Researcher: The target is N-glycosidase YbiA: MGHQSKQHQVTKSCFSQWYPAPFIVDNNRFASAEHFMMAEKARLFDDNETLQKIIHAPNPGAAKAFGREVRGFKQDIWDANRFNIVVKANLAKFSQNEALKQFLLATNERVLVEASPVDKIWGIGLAEDAENIENPLTWKGLNLLGFALMEVRAQLAN

The starting minibinder is: KKKKKKWLLIDQSKYKEYNSIILLQLLMFKQLQPYLAELAQTKDKKIKKQLKSKMKKIKKRYKKAIKKAMGPEAVVSDDDDDDDDDDDDDDDDD

This is the structural model for those sequences.
């Protein structure tokens, strides 16, 4: 075990799709889950030019910005695929990074919730200090990222 | 103003009734996935309408089950069954 691991303790921040966690899918290397998700958006719409920009993006913010430039984008198609895409991204991310895998498994059966006051798709649309936040009926968002991580956790536990 | 994402880990032993609600939300999403995928590939307007109708029934069934799981008296938010308008266009959080 390297001495450097003591200064890079894994925390819940590793659940962020922007967390730097390289992984390989189909012989392509992705620097983060965001890179993969945006690359899959570009592939879904057959925009190979934007796909290459995303794969080589220097950071997840640039990858997201290129993802907004995907040509031929249709919301209903993206909506139909985004959950499976984020599951695939995080399955590769957490299976190929052992420290992250162990952190995710250590959450056992707890419900993973992305508290974000503005994100109503991947998070719950509430800040972490919102009243009664543990009651999912108060959520204003779908928590798709939390549910995707729970799916990944279940698959990796087997 | 920094609106950072925060992660909460909810201990199921303290909120047993919420486990059922969260499971129902996940199951609903999993049941919708095949229809969403087929809807995205289908060009026939009749088939699209049939798929949307099936998805609406699934959403309604789970909304009802979630309200029942909430306890003695579900909130009265009955008239808006899910507006048919899939207005998911302006979310770009991916």
């Amino acid at each position: 075990m390297g001495h450097q691991s003591k200064q890079h303790q894994v925390t819940k921040s590793c659940f962020s799709q922007w967390y730097p966690a390289p992984f390989i899918v189909d012989n392509n290397r992705f620097a983060s889950a965001e890179h993969f998700m945006m690359a899959e958006k570009a592939r879904l719409f057959d925009d190979n030019e934007t796909l290459q920009k995303i794969i080589h993006a220097p950071n997840p913010g640039a990858a997201k910005a290129f993802g907004r430039e995907v040509r031929g984008f249709k919301q209903d198609i993206w909506d139909a695929n985004r959950f499976n895409i984020v599951v695939k991204a995080n399955l590769a991310k957490f299976s190929q990074n052992e420290a992250l895998k162990q952190f995710l498994l250590a959450t056992n059966e707890r419900v993973l919730v992305e508290a974000s006051p503005v994100d109503k798709i991947w998070g719950i649309g509430l800040a972490e200090d919102a009243e009664n936040i543990e009651n999912p009926l108060t959520w204003k968002g779908l928590n798709l990222l939390g549910f995707a991580l729970m799916e990944v956790r279940a698959q990796l536990a087997n | 103003k920094k609106k950072k994402k925060k992660w909460l880990l909810i201990d199921q032993s303290k909120y047993k009734e919420y486990n059922s609600i969260i499971l129902l939300q996940l199951l609903m999403f999993k049941q919708l996935q095949p229809y969403l995928a087929e809807l995205a590939q289908t060009k026939d307007k009749k088939i699209k309408k049939q798929l949307k109708s099936k998805m609406k029934k699934i959403k309604k069934r789970y909304k009802k089950a979630i309200k029942k799981a909430m306890g003695p008296e579900a909130v009265v938010s009955d008239d808006d069954d899910d507006d048919d308008d899939d207005d998911d266009d302006d979310d770009d959080d991916d």

Modeller: All structures and binding effects here are computed, not measured.

Researcher: The first trial makes the binder mutations K4W, in a loop, and D89Y, in helix 4. How does this variant bind compared with the start?

Modeller: The start has no reliable pose, so neither old residue has known partners. Predicted binding is about the same, and the pose stays uncertain.

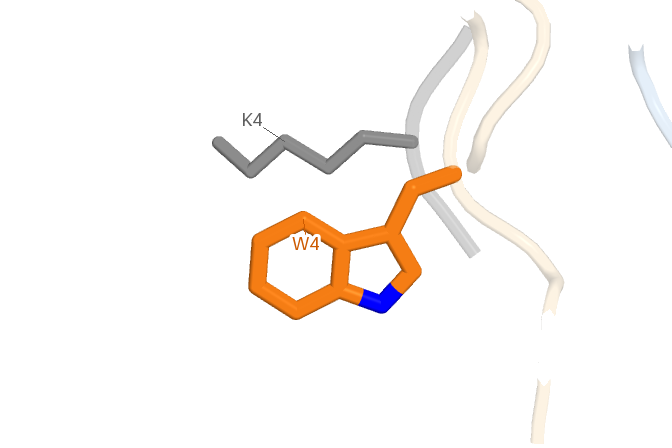
K4W, with no target residue near enough to draw; close-ups show old side chains gray, new ones orange and target residues blue. Here and below, any dashes link polar atoms that lie close in one sampled model; the discussion ignores those that don't recur across predictions.

Researcher: How should K5M with D93L, both in loops, rank?

Modeller: Level with the start, by prediction. Swapping these charges for hydrophobic side chains still gives no definite pose.

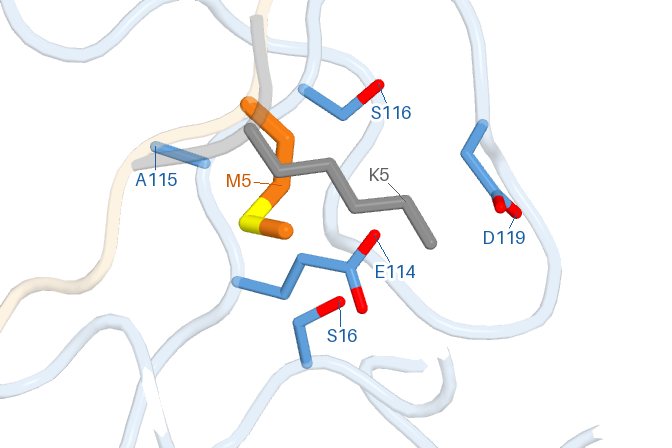
K5M beside target E114, A115 and S116.

Researcher: I'm worried that W7I in strand 1, with D91W in helix 4, might hurt. Should I be?

Modeller: No, predicted binding hardly moves. The pose remains unresolved, and the start stays the current lead.

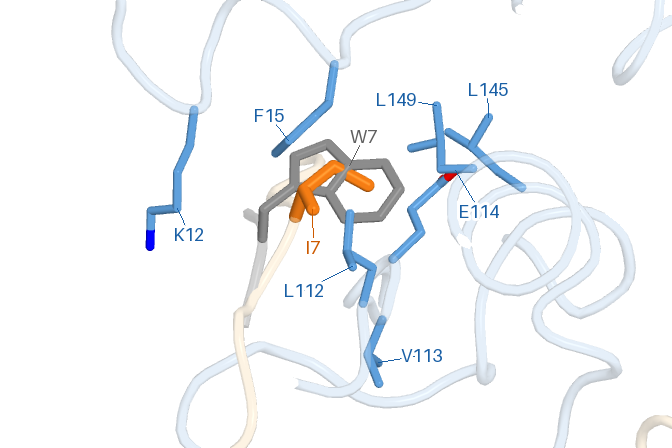
W7I among target F15, L112 and L145.

Researcher: What about Q12L, in the loop after strand 1, with L26F in helix 1?

Modeller: This variant is predicted to bind far more tightly and becomes the current lead. A clear pose emerges, with L12 against target V111 and F26 against target F83 and F147. Hydrophobic contact at both sites plausibly anchors the binder, though neither mutation is tested alone.

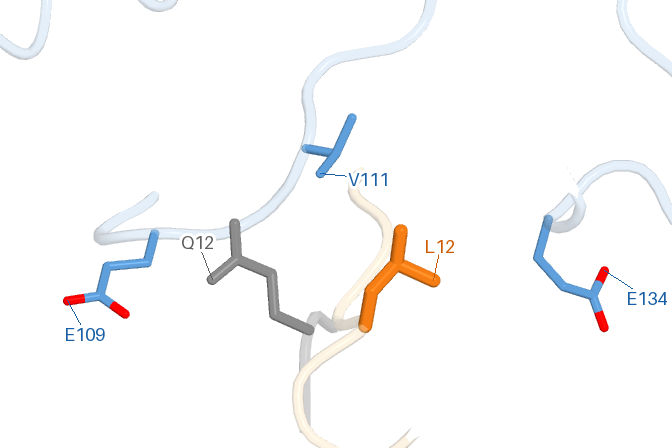
Q12L near target E109, V111 and E134.

Researcher: In strand 1, L9 lies against target K12, T107, R110 and L112. I10 makes a backbone hydrogen bond with target V111 and touches V113 and E134. Where does L9D with I10V rank?

Modeller: Far below the current lead in predicted binding. D9 forms salt bridges with target K12 and R110 but loses T107 and L112. V10 loses target V113, and binder W7 loses its hydrogen bond to K12. The new charge pairs apparently cannot replace close packing.

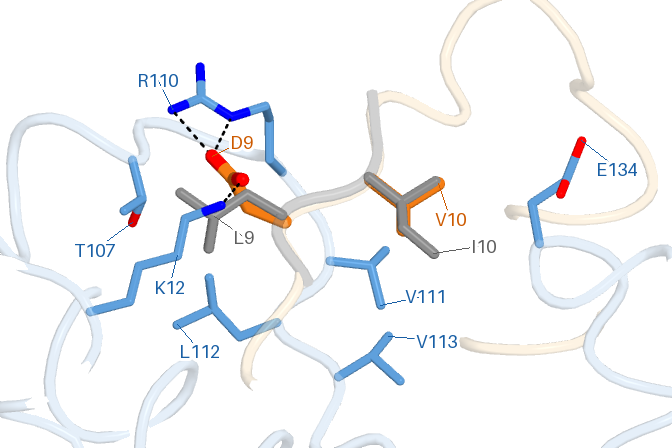
L9D and I10V with target K12, R110, L112 and V113.

Researcher: In helix 1, F26 meets target F83 and F147, and A40 sits against target D76 and I77. Might F26V with A40K wreck binding?

Modeller: Yes, binding is predicted to worsen sharply, and no dependable pose remains. Valine may be too short to reach the target's rings, or lysine too long for alanine's space.

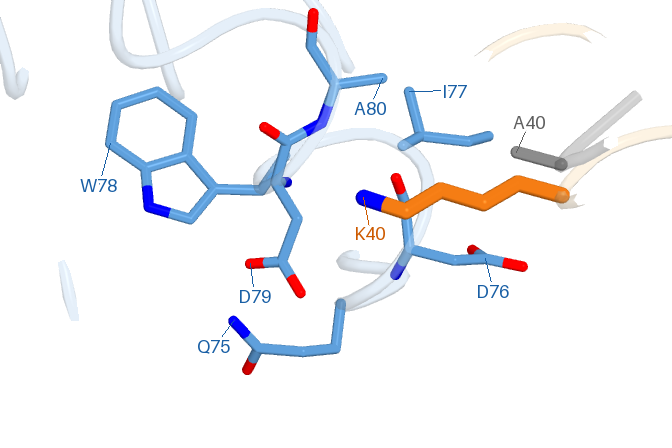
A40K near target D76, I77 and A80, with the variant laid onto the earlier pose.

Researcher: W7 contacts target K12, F15, L112 through E114, L145, G146 and L149, while D79 in helix 3 has no lasting partner. How does W7M with D79H compare?

Modeller: It is predicted to bind more tightly and is now the current lead. M7 keeps the hydrogen bond to target K12 and still touches F15, L112 through E114, and L145. Binder K6 gains a salt bridge with target E128, while H79 stays clear of the interface. Flexible methionine may let the strand settle better, but the two effects are not separated.

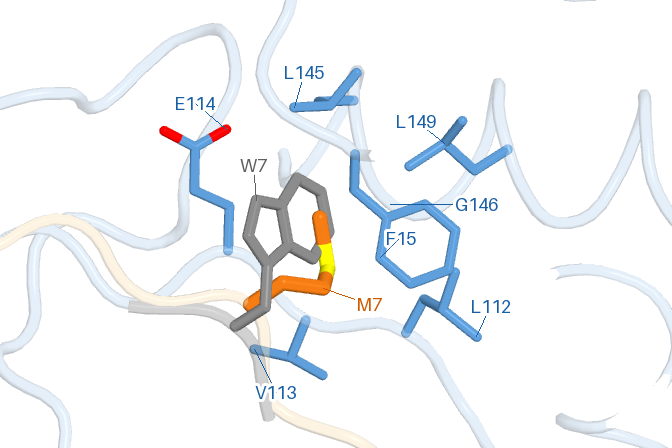
W7M among target F15, L112, L145 and L149.

Researcher: L12 rests on target V111, and A40 on target D76 and I77. How should L12R with A40P rank?

Modeller: Far below the current lead in the predictions, with no trustworthy pose. Arginine brings charge to a hydrophobic contact, and proline can disrupt helix 1. Either could be responsible.

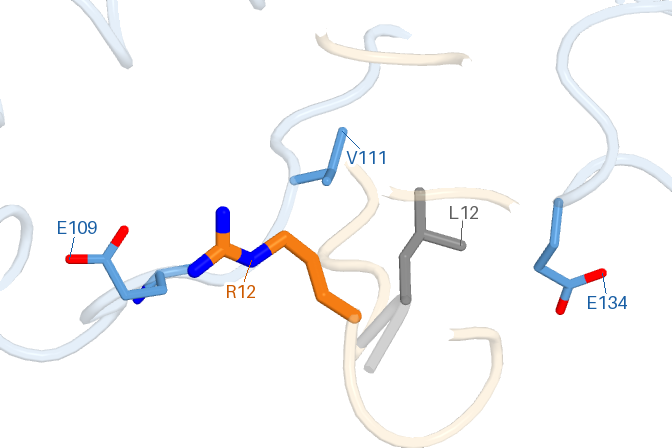
L12R near target E109, V111 and E134.

Researcher: K30 in helix 1 grazes target E151. Should I worry about K30T combined with A40V?

Modeller: Yes, predicted binding falls steeply. T30 loses the target's acidic E151, while V40 still touches D76 and I77. Both new residues are beta-branched, which suits helices poorly. Every A40 replacement so far accompanies a large loss, suggesting alanine fits best, though each comes with another mutation.

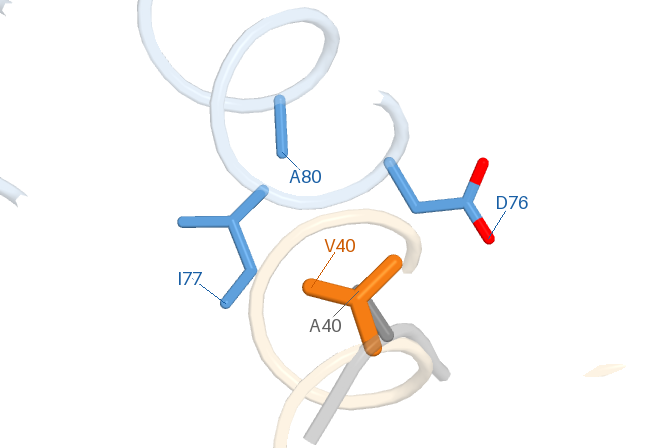
A40V against target D76, I77 and A80.

Researcher: Also in helix 1, Q33 brushes target D79 and A80, and A37 brushes A80. How does Q33N with A37F bind?

Modeller: More weakly than the current lead, by prediction. N33 lightly touches target D79, A80 and N84, and F37 presses against A80. These contacts don't explain the loss, though a bulky ring might crowd the neighbouring helices.

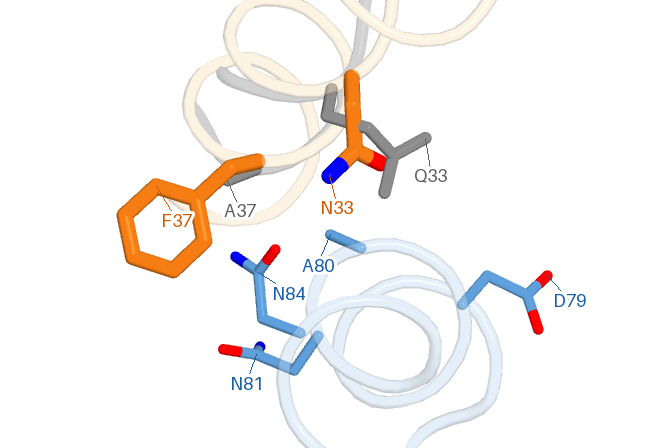
Q33N and A37F near target D79, A80 and N84.

Researcher: Y18, early in helix 1, lies along target E134, N135 and P136, and L36 just reaches target A80. Where does Y18D with L36Y rank?

Modeller: The predictions put it far below the current lead. The pose shifts, D18 has no stable partner, and Y36 meets target I121 and L142. Binder I21 and I22 lose their contacts with the target's P136 to W139 loop. Removing the Y18 ring may release that end of the helix, although Y36 could also drive the shift.

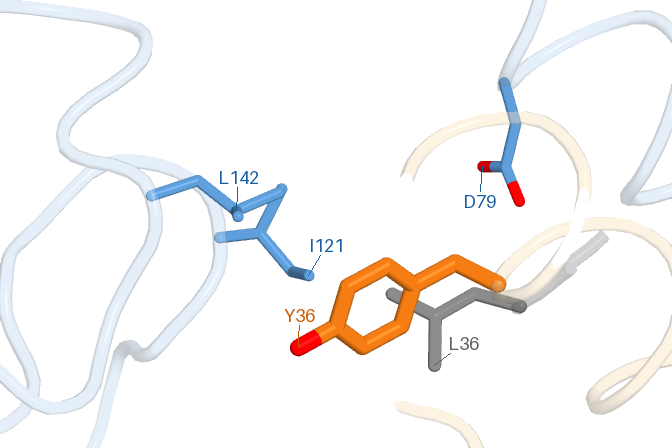
L36Y with target D79, I121 and L142, with the old binder laid onto the new pose.

Researcher: L8 pairs its backbone with target V113 and touches A115 and E128. Could L8N wreck binding, together with Y18E at the target's P136 loop?

Modeller: Yes, a large loss is predicted, and the pose becomes uncertain. Asparagine gives up leucine's hydrophobic surface, and an acid at 18 may again be unwelcome near target E134.

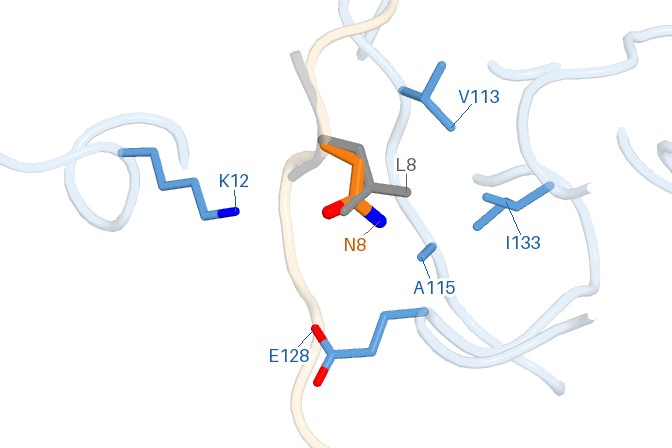
L8N near target V113, A115 and E128.

Researcher: I10 touches target V113 and E134, and Y15, in a loop, skims E134. How does I10W with Y15K compare?

Modeller: It is predicted to bind more tightly and takes over as the current lead. W10 keeps its backbone bond to target V111 and its other contacts, and also reaches I133 and W139. K15 forms a salt bridge with target E134. Both fuller packing and complementary charge plausibly help.

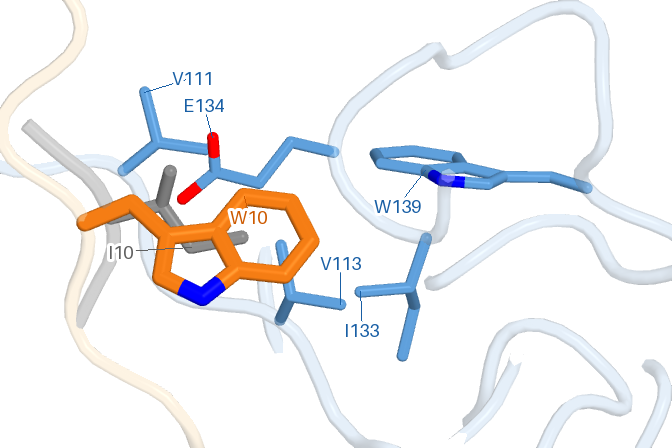
I10W among target V113, I133, E134 and W139.

Researcher: Neither S20 in helix 1 nor S77 in a loop keeps contact with the target. How should S20A with S77P rank?

Modeller: Far below the current lead in predicted binding. Neither new residue engages the target, so the contacts don't explain it. An effect on the binder's own fold is possible.

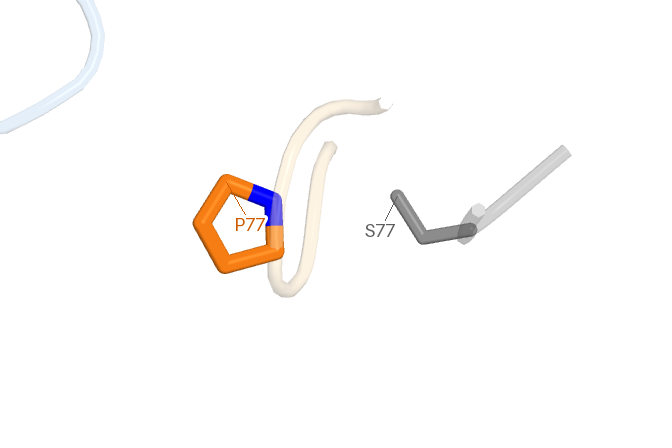
S77P, with the old binder laid onto the new pose and no target residue near enough to draw.

Researcher: L36 only grazes target A80, and D83 in helix 3 has no regular partner. Is L36K with D83L a worry?

Modeller: No, it seems to leave predicted binding alone, and the current lead stays. K36 still just reaches target A80, and L83 makes no lasting contact, so both positions look peripheral.

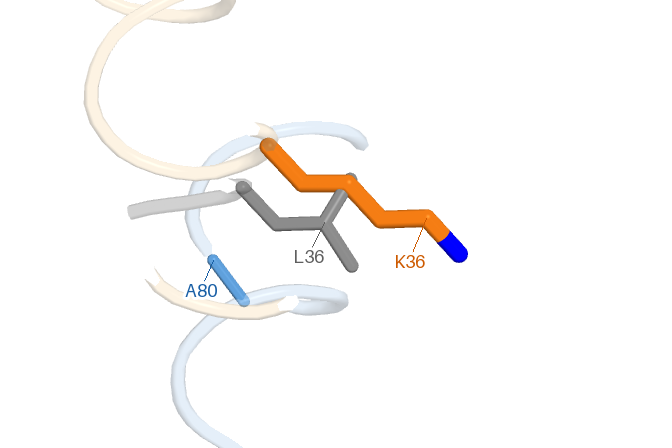
L36K beside target A80.

Researcher: L9 touches target K12, T107 and L112, and Q33 now hydrogen bonds to the backbone of target A80. How does L9I with Q33I bind?

Modeller: About as well as the current lead, by prediction, so it is not kept. I9 holds leucine's contacts and adds target F15 and R110. I33 trades the hydrogen bond for contact with target F83. Unlike aspartate, isoleucine preserves the hydrophobic character of position 9, which may be why it is tolerated.

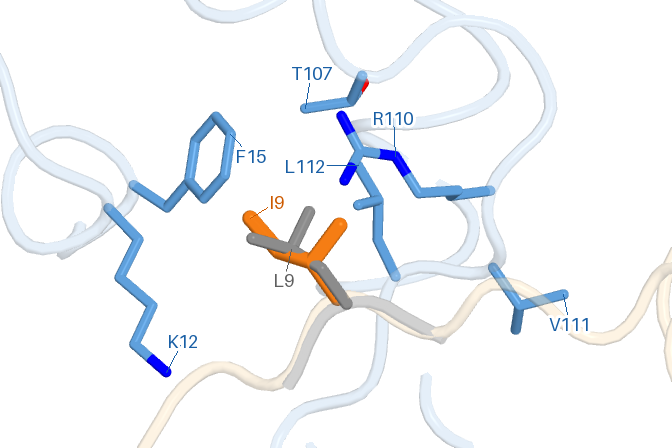
L9I among target K12, F15, T107 and L112.

Researcher: Which design is best overall?

Modeller: The one carrying W7M, I10W, Q12L, Y15K, L26F and D79H. It has a well-defined modelled interface and is predicted to bind far better than the start: KKKKKKMLLWDLSKKKEYNSIILLQFLMFKQLQPYLAELAQTKDKKIKKQLKSKMKKIKKRYKKAIKKAMGPEAVVSDHDDDDDDDDDDDDDDD

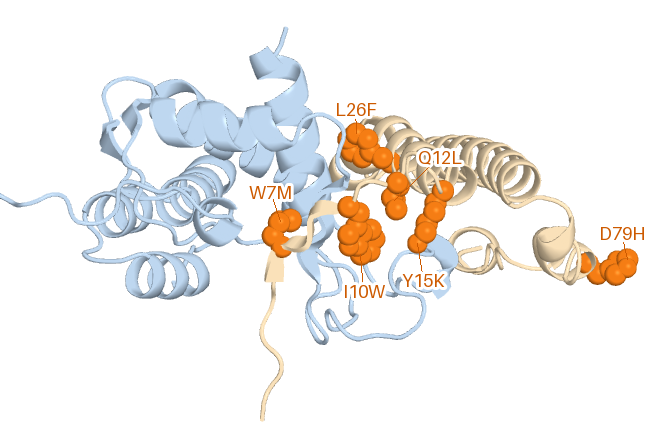
The final complex, with the target pale blue, the binder pale orange and side chains that differ from the start as orange spheres.

Researcher: What does this target want from a binder?

Modeller: The predictions favor a strand whose backbone, at K6, L8 and W10, pairs with target A115, V113 and V111. Its side chains are best kept hydrophobic: methionine at 7, leucine at 8, leucine or isoleucine at 9, and a large ring at 10, followed by leucine at 12.

Along helix 1, they favor Y18, I21 and I22 against the target's P136 loop, aromatic F26 and F29 around target F83, and a small alanine at 40. Binder lysines at 3, 5, 6, 15 and 30 complement target D129, E114, E128, E134 and E151.

They disfavor charged or polar replacements at 8, 9, 12 and 18, shrinking 26, and added bulk at 37 or 40. Even changes away from the interface, as at 20 and 77, can be costly. Since the mutations come in pairs, each single-position preference remains an inference.